# Shaping a nanobody's interface with a thioesterase

The target is a thioesterase with this sequence: MLELFDSGSEAAWLRSFRFAQEVRPRFCEIDGLGHVSNVIYPVYWELGRLRYFGAIGEADDAPRRAFAFNHMAVEIAFRMLRPSFYEEELLVHTRTVAVGRSSATMEHALTATESDEIRAIARIAIVASDGERAIPWTPGQRTRLEAFEGRTLSR

The starting nanobody, numbered sequentially along its chain, is: QVQLVESGGGSVQAGGSLRLSCAASGSTDDIVLMGWFRQAPGKEREGVAALIVAIGFTYYANSVKGRFTVSLDNAKNTVYLQMNSLKPEDTALYYCAANNIAYGDFRRAKYVSYWGQGTQVTVSA

Predicted structure:
């Protein structure tokens, strides 16, 4: 499941990401071993994903209805590779790797800004939603995702 | 390697207009975000306007929203900043900037991949 280096190298895979969001661990996110608690990583994935869609979705907050990429996460898998620490400057990278009828597969990397060291990786399955049920992605949504990612995403 | 060359700066009276241009050359295929920063005397460099190259979505600082327009001519690899209703507070050195990654706060200079040399804009009262 978490063999995410499709481009054959870690560096090439990291370069495939076109969006990042800064994260700085807070004291309440640190466990008793002195590093970011494993239960906190989904919060970072969600932040990255929501900021990603906010950046590409033409969502403006007037009116306060951001319909561009409403979705639900239905599966989250991630691997913690190296510890992260209080007040480190980290980046959560986000990309879409595949889009089905109602589904999409997304990937994340959490990196240290100072070194570009990968600290954690994730794969997330999402479904487009109207708030009640899964719905198909629109052609406009597909086009916008593919334009941003610079490649075909359909399965 | 990317080079960014700005032009179009100058002096105008308050209420006037200027159009800045920034031509990008070199290996531009990896550029995701292009935009403009400015630095007034004694202040930090701040993001003014940006666009996501692939989709044309634009961002503006609140202080310039409604007065400034950023646009891109893909055929010429050139980004423009149309500045209307200029105020003395807009006086600054304006820099073209390009990023290999779209970053959640476009106004932060920290992750800019390439900078232009800057072009001066001066607005008289």
């Amino acid at each position: 499941m978490l063999e995410l280096f499709d481009s054959g190298s870690e560096a090439a895979w990291l370069r495939s990401f076109r969006f990042a969001q800064e994260v700085r661990p807070r004291f309440c996110e640190i466990d008793g071993l002195g590093h970011v608690s494993n239960v906190i990583y989904p919060v970072y994935w969600e932040l990255g994903r929501l900021r990603y869609f906010g950046a590409i979705g033409e969502a403006d907050d007037a009116p306060r209805r951001a319909f561009a990429f409403n979705h639900m996460a239905v599966e989250i898998a991630f691997r913690m590779l190296r510890p992260s620490f209080y007040e480190e400057e980290l980046l959560v990278h986000t990309r879409t790797v595949a889009v089905g009828r109602s589904s999409a597969t997304m990937e994340h990397a959490l990196t240290a800004t100072e070194s570009d060291e990968i600290r954690a990786i994730a794969r997330i399955a999402i479904v487009a939603s109207d708030g009640e049920r899964a719905i198909p992605w629109t052609p406009g949504q597909r086009t916008r995702l593919e334009a941003f990612e610079g490649r075909t995403l359909s399965r | 390697q990317v080079q960014l060359v700005e032009s179009g700066g100058g002096s105008v009276q308050a209420g006037g207009s200027l159009r800045l241009s920034c031509a990008a050359s070199g290996s531009t295929d990896d550029i995701v975000l292009m935009g403009w920063f400015r630095q007034a005397p004694g202040k930090e460099r701040e993001g003014v306007a940006a666009l996501i190259v692939a989709i044309g979505f634009t961002y503006y600082a609140n202080s310039v929203k409604g007065r400034f327009t950023v646009s891109l001519d893909n055929a010429k690899n050139t980004v423009y900043l149309q500045m209307n209703s200029l105020k003395p507070e807009d006086t600054a050195l304006y820099y073209c900037a390009a990023n290999n990654i779209a970053y959640g706060d476009f106004r932060r200079a920290k992750y800019v991949s390439y900078w232009g040399q800057g072009t001066q804009v001066t607005v008289s009262a």

All structures here are computed models, and the binding outcomes are predicted from them rather than measured.

## CDR3 and the target strand

Candidate 1 is p.Tyr59Gly + p.Tyr103Arg + p.Gly104Ser. In the binder's CDR2 loop, Tyr59 hydrogen-bonds to the backbone of target Ala55. In CDR3, Tyr103 rests against target Leu91, and Gly104 shares a backbone hydrogen bond with target Ala20. The combination is predicted to strongly disfavor complex formation, so the starting design remains the reference, the best design so far.

Gly59 loses contact, Arg103 only grazes the target, and binder Tyr111 also leaves target Leu91. Ser104 bonds to target Gln21 instead of Ala20. Lost hydrophobic cover and backbone pairing may both contribute.

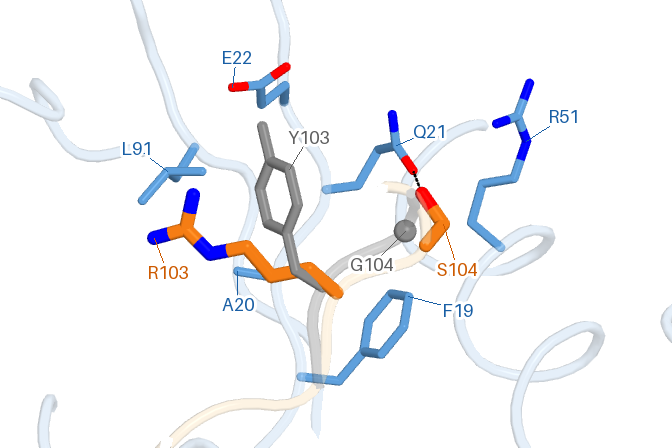
The changes p.Tyr103Arg + p.Gly104Ser near target Ala20, Gln21 and Leu91, with old side chains gray, new ones orange and target residues blue. Each close-up shows one of several predicted models, with close polar atoms joined by dashes; the text goes by what most predictions agree on, which may be fewer bonds.

Candidate 2 is p.Ala102Trp + p.Tyr103Glu + p.Tyr111Asn, all in CDR3. Ala102 pairs its backbone with target Arg18 and Ala20. Both tyrosines touch target Leu91, and Tyr111 also meets target Thr113. This variant is predicted to leave the binder far less able to bind, and it is discarded.

The model finds no reliable placement for the binder. Plausibly, tryptophan crowds the paired backbones while the polar replacements make poor partners for leucine.

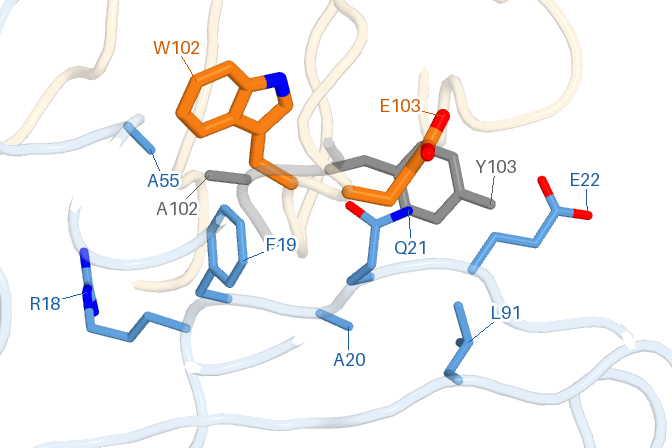
The changes p.Ala102Trp + p.Tyr103Glu beside target Arg18, Phe19, Ala20 and Leu91.

Candidate 3 is p.Lys110Asn + p.Tyr111His. In CDR3, Lys110 forms a salt bridge with target Glu89, while Tyr111 lies against target Leu91 and Thr113. With these changes present, predicted binding appears essentially unaffected, and the reference stands.

Asn110 hardly reaches target Glu89. His111 contacts and hydrogen-bonds to target Glu22, which loses its salt bridge to binder Arg108. Either the new bond compensates, or these salt bridges contribute little.

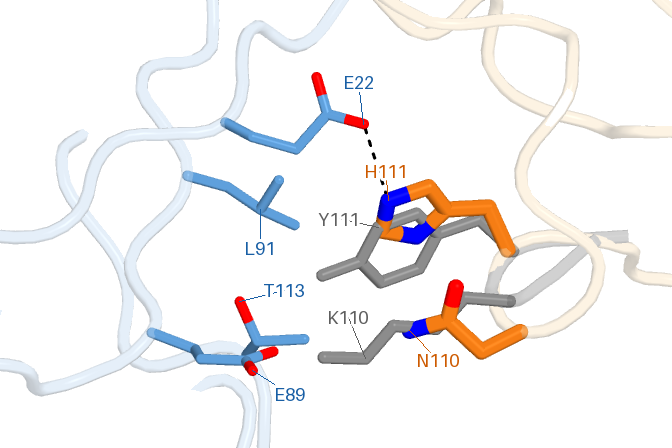
The changes p.Lys110Asn + p.Tyr111His with target Glu22, Glu89, Leu91 and Thr113.

Candidate 4, p.Tyr103Asn + p.Arg108His, replaces the ring on target Leu91 and the CDR3 arginine paired with target Glu22. Frankly, the mutant looks like a step backward in the prediction, and it is set aside.

Asn103 hydrogen-bonds to the backbone of target Ala20, and His108 to target Glu22, but binder Gly104 loses its backbone bond. The new polar contacts apparently cannot repay the lost packing and pairing.

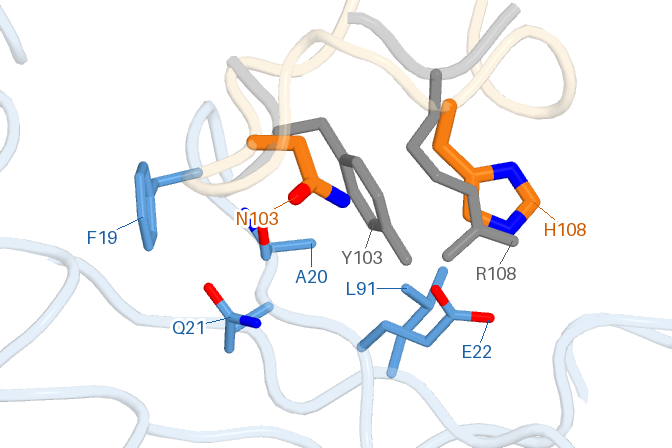
The changes p.Tyr103Asn + p.Arg108His near target Ala20, Glu22 and Leu91.

Candidate 5 is p.Tyr59Phe + p.Tyr103Trp. Tyr59 bonds to the backbone of target Ala55, and Tyr103 covers target Leu91. In the model, this pair likely disfavors complex formation, so neither change is kept.

Lacking a hydroxyl, Phe59 simply leans on target Ala55, while Trp103 touches target Ala20 and Leu91. The missing bond or the larger ring could be responsible, but the contacts do not settle which.

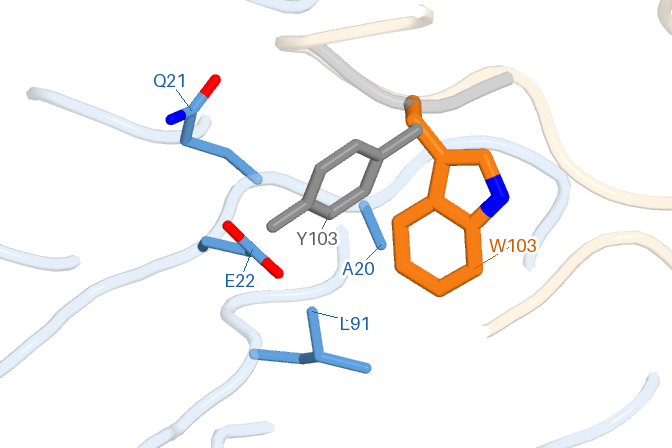
The change p.Tyr103Trp beside target Ala20 and Leu91.

Candidate 6 is p.Gly104Leu + p.Arg108Asn. Gly104 pairs with the backbone of target Ala20, and Arg108 with the charge of target Glu22. The variant is expected to leave the binder much less able to bind, and the reference is unchanged.

No dependable bound arrangement emerges. A branched hydrophobic side chain may fit poorly at position 104, but its effect cannot be separated from removal of the arginine.

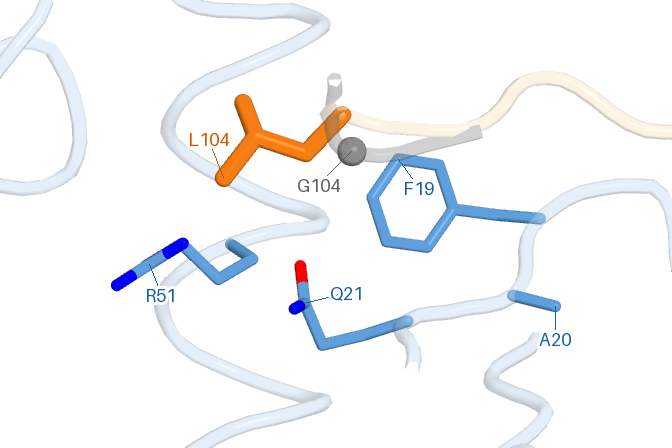
The change p.Gly104Leu near target Ala20, Gln21 and Arg51.

## CDR2 at the target helices, with CDR3 alongside

Candidate 7 is p.Ile55Leu + p.Tyr59Asp + p.Gly104Glu. Binder Ile55, in CDR2, sits among target helix residues Ile56, Arg144, Ala147 and Phe148. Tyr59 and Gly104 bond to the target backbone at Ala55 and Ala20, respectively. In the presence of these changes, modeled binding appears about the same, and they are not adopted.

Leu55 keeps those helix contacts except target Ala147, and Asp59 disengages. Glu104 preserves the backbone bond, touches target Gln21 and forms a salt bridge with target Arg51. Gains may offset losses, and position 104 evidently can accept a side chain.

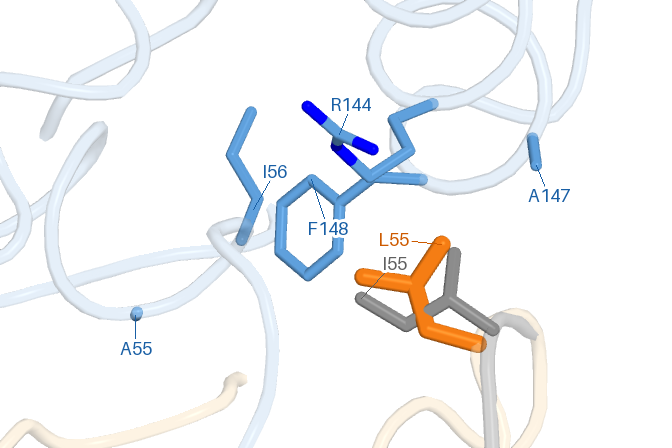
The change p.Ile55Leu among target Ile56, Arg144, Ala147 and Phe148.

Candidate 8 is p.Phe57Tyr + p.Asn100Leu + p.Ile101Val. Phe57 in CDR2 touches target Glu58. In CDR3, Asn100 has no lasting target contact, and Ile101 lies along target Arg18, Phe19 and Ala20. This mutant looks like an improvement in predicted binding and becomes the reference.

Val101 keeps the same partners, Leu100 still has none, and Tyr57 only brushes target Ala55, Gly57, Ala59 and Arg144. These contacts do not explain the gain.

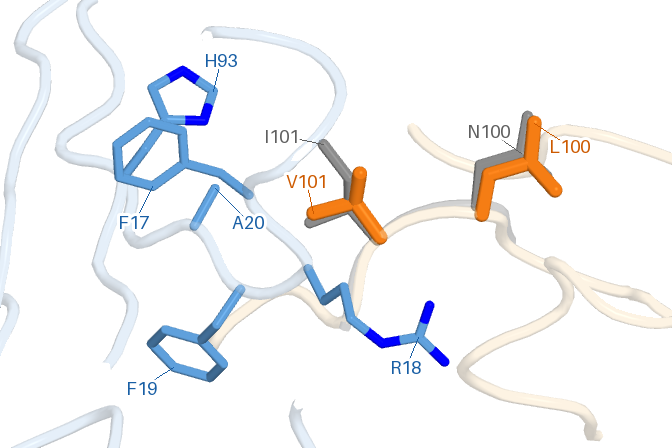
The changes p.Asn100Leu + p.Ile101Val with target Arg18, Phe19 and Ala20.

Candidate 9 is p.Tyr57Trp + p.Gly104Ser. Tyr57 makes only those glancing contacts, while Gly104 pairs with target Ala20. By prediction, the changes likely leave complex formation unaffected, so candidate 8 remains the reference.

Trp57 bonds to the backbone of target Gly57 and rests on it and Glu58. Ser104 keeps its pairing and adds hydrogen bonds to target Gln21 and Arg51, while binder Val101 leaves target Ala20. New hydrogen bonds may yield little because they replace bonds to water. Serine's tolerance here suggests that it does not alone explain candidate 1.

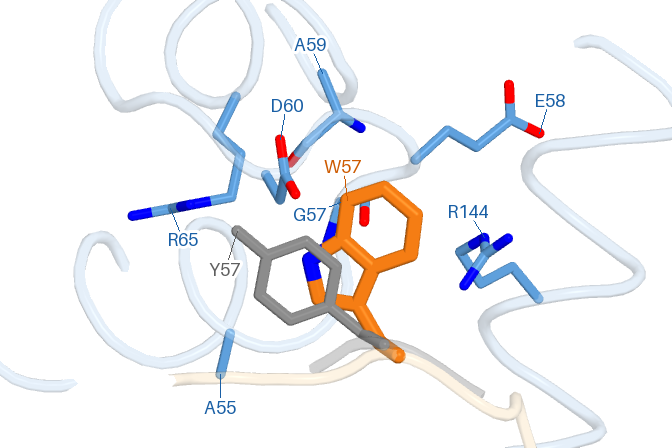
The change p.Tyr57Trp beside target Gly57, Glu58 and Ala59.

Candidate 10 is p.Ile52Met + p.Ala54Met + p.Gly104Tyr. In CDR2, Ile52 contacts target Ala55 and Phe148, and Ala54 skims target Ala147 and Phe148. Gly104 bonds to target Ala20. The variant is predicted to leave the binder less able to bind and is dropped.

Met52 keeps the same partners, Met54 presses more fully on its neighbors, and Tyr104 retains the backbone bond while reaching target Phe19, Gln21 and Arg51. Binder Val101 loses target Ala20. The added bulk, or the cost of ordering flexible methionines, may outweigh the extra contact.

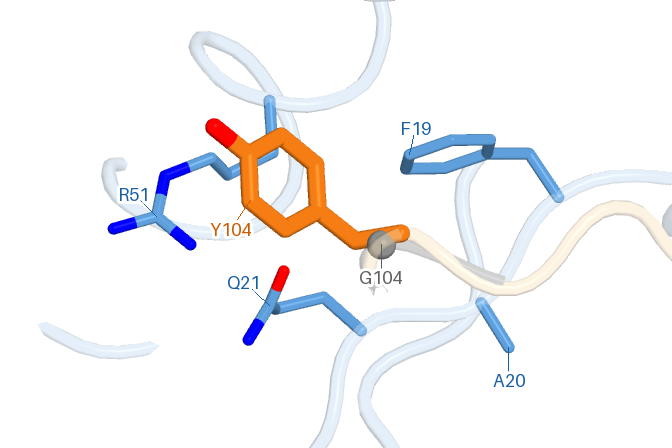
The change p.Gly104Tyr with target Phe19, Ala20, Gln21 and Arg51.

Candidate 11 is p.Ile52Val + p.Phe106Trp + p.Ser113Asp. Ile52 touches target Ala55 and Phe148, whereas binder Phe106 and Ser113, in CDR3, have no stable target partner. With these changes, computed binding appears enhanced, and all three pass into the reference.

Val52 retains only target Phe148, and Trp106 and Asp113 remain unengaged. Binder Tyr57 now settles on target Ile56 and Gly57, and Tyr59 on target Ala55, although Val101 loses target Ala20. The shorter valine may let CDR2 sit closer, but indirect effects of the other changes are also possible.

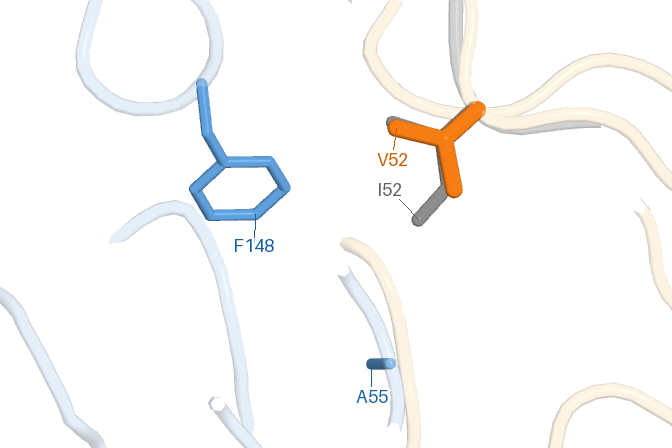
The change p.Ile52Val near target Ala55 and Phe148.

## The surface around target Phe19 and Phe148

Candidate 12 is p.Ala102Ser + p.Tyr103Asp + p.Gly104Asp. Ala102 pairs with target Arg18 and Ala20, Gly104 also pairs with Ala20, and Tyr103 now covers target Ala20 and Leu91. The mutant looks like a large step backward in the model and is rejected.

The binder cannot be placed with confidence. Adjacent aspartates are costly to withdraw from water, and without the aromatic ring this segment may no longer settle against the strand.

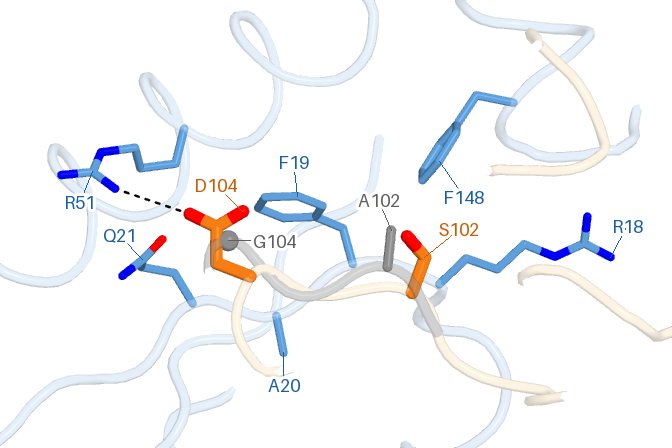
The changes p.Ala102Ser + p.Gly104Asp near target Arg18, Phe19, Ala20 and Arg51.

Candidate 13 is p.Val52Phe + p.Tyr103Pro + p.Asp105His. Val52 touches target Phe148, Tyr103 covers target Ala20 and Leu91, and Asp105 in CDR3 grazes target Gln21. The combination is expected to disfavor complex formation heavily, leaving candidate 11 as the reference.

Phe52 reaches target Ala55 as well as Phe148, and His105 remains marginal. Pro103 abandons target Leu91 and only skims the strand, while binder Lys110 approaches the similarly charged target Arg24. Lost packing, proline's constrained backbone and charge repulsion could each contribute.

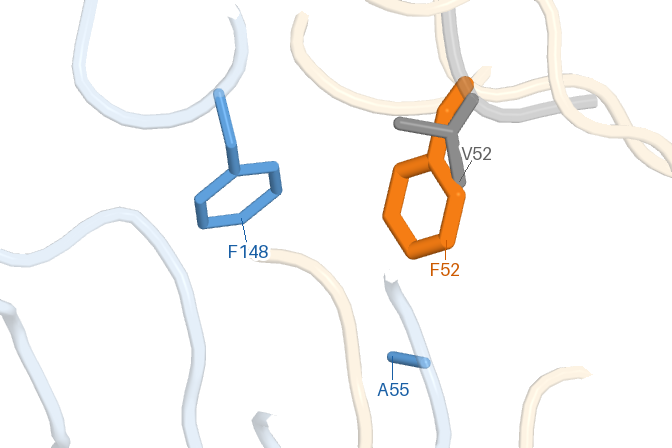
The change p.Val52Phe beside target Ala55 and Phe148.

Candidate 14 is p.Ala102Leu + p.Tyr111Lys. Ala102 makes backbone bonds with target Arg18 and Ala20, and in this reference Tyr111 hydrogen-bonds to target Glu22. The variant is predicted to leave the binder better able to bind, and it becomes the reference.

Leu102 preserves the pairing and nestles against target Phe19 and Phe148. Lys111 bonds to the backbone of target Thr113, and the backbones of binder Gly104 and Asp105 engage target Glu22. In CDR2, Tyr57 leaves target Ile56 and Gly57, and Tyr59 loses its hydrogen bond. Leucine's hydrophobic bridge between strand and helix is a plausible source of the gain, although lysine may share the credit.

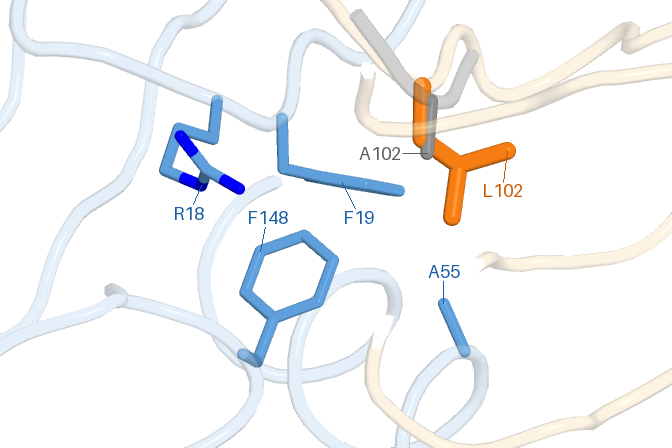
The change p.Ala102Leu with target Arg18, Phe19 and Phe148.

Candidate 15 is p.Asp30Thr + p.Leu102Phe + p.Asp105Tyr. Asp30 in CDR1 lightly touches target Arg18, Leu102 spans target Phe19 and Phe148, and the Asp105 backbone bonds to target Glu22. In the presence of these changes, predicted binding appears greatly diminished, and the reference holds.

Phe102 keeps the backbone pairing and target Phe19 but trades target Phe148 for Ala55. Thr30 and Tyr105 make no lasting contact, and Gly104 also releases target Glu22, although Tyr57 gains a bond to the backbone of target Ala59. The rigid ring at 102 may fit less well than leucine, and the lost Glu22 bonds probably add to the cost.

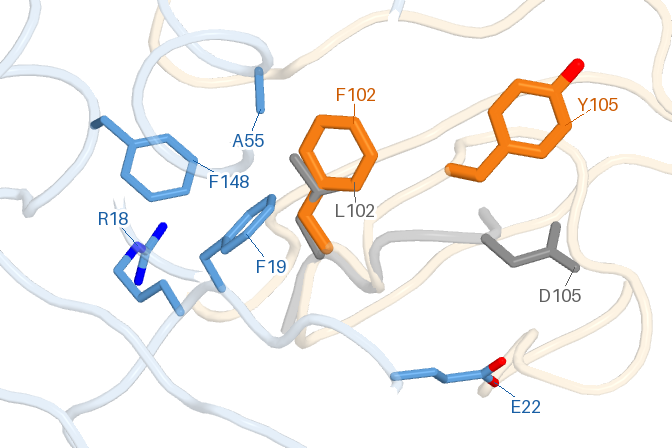
The changes p.Leu102Phe + p.Asp105Tyr near target Phe19, Glu22, Ala55 and Phe148.

## The whole interface

The best design is candidate 14, which is predicted to bind far better than the start and has a confidently modeled interface. It accumulates p.Ile52Val + p.Phe57Tyr + p.Asn100Leu + p.Ile101Val + p.Ala102Leu + p.Phe106Trp + p.Tyr111Lys + p.Ser113Asp.

Its sequence is: QVQLVESGGGSVQAGGSLRLSCAASGSTDDIVLMGWFRQAPGKEREGVAALVVAIGYTYYANSVKGRFTVSLDNAKNTVYLQMNSLKPEDTALYYCAANLVLYGDWRRAKKVDYWGQGTQVTVSA

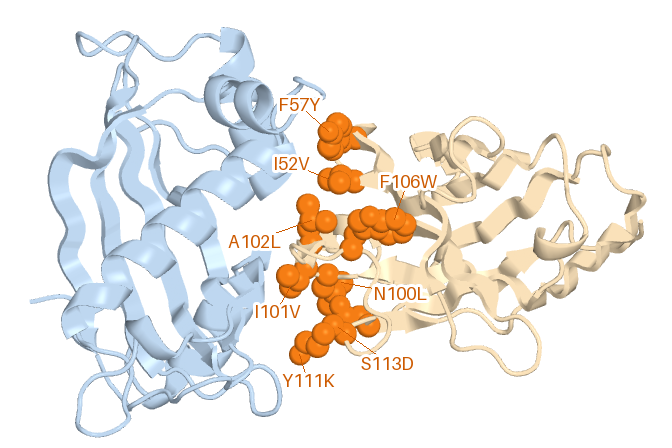
The final complex, with the target pale blue, the binder pale orange and side chains that differ from the start as orange spheres.

The predictions favor a CDR3 whose backbone pairs with target Arg18 and Ala20 through positions 102 and 104, and bonds to target Glu22 through 104 and 105. Side-chain preferences are inferences, since every candidate combines changes. They point to valine at 101 along target Arg18 and Phe19, leucine at 102 between target Phe19 and Phe148, and tyrosine at 103 over target Leu91. Glycine suits 104, with serine or glutamate tolerated, and lysine at 111 can reach the backbone of target Thr113.

On the helical side, the models favor compact hydrophobic residues: binder Val32 and Val52 against target Phe148, Ala54 against target Ala147, and Ile55 against target Ile56 and Arg144. Binder Tyr57 adds contact with target Arg65. The predictions argue against replacing Tyr103, placing aromatic rings at 102, enlarging 52 or 54, or gaining side-chain hydrogen bonds at the expense of backbone pairing.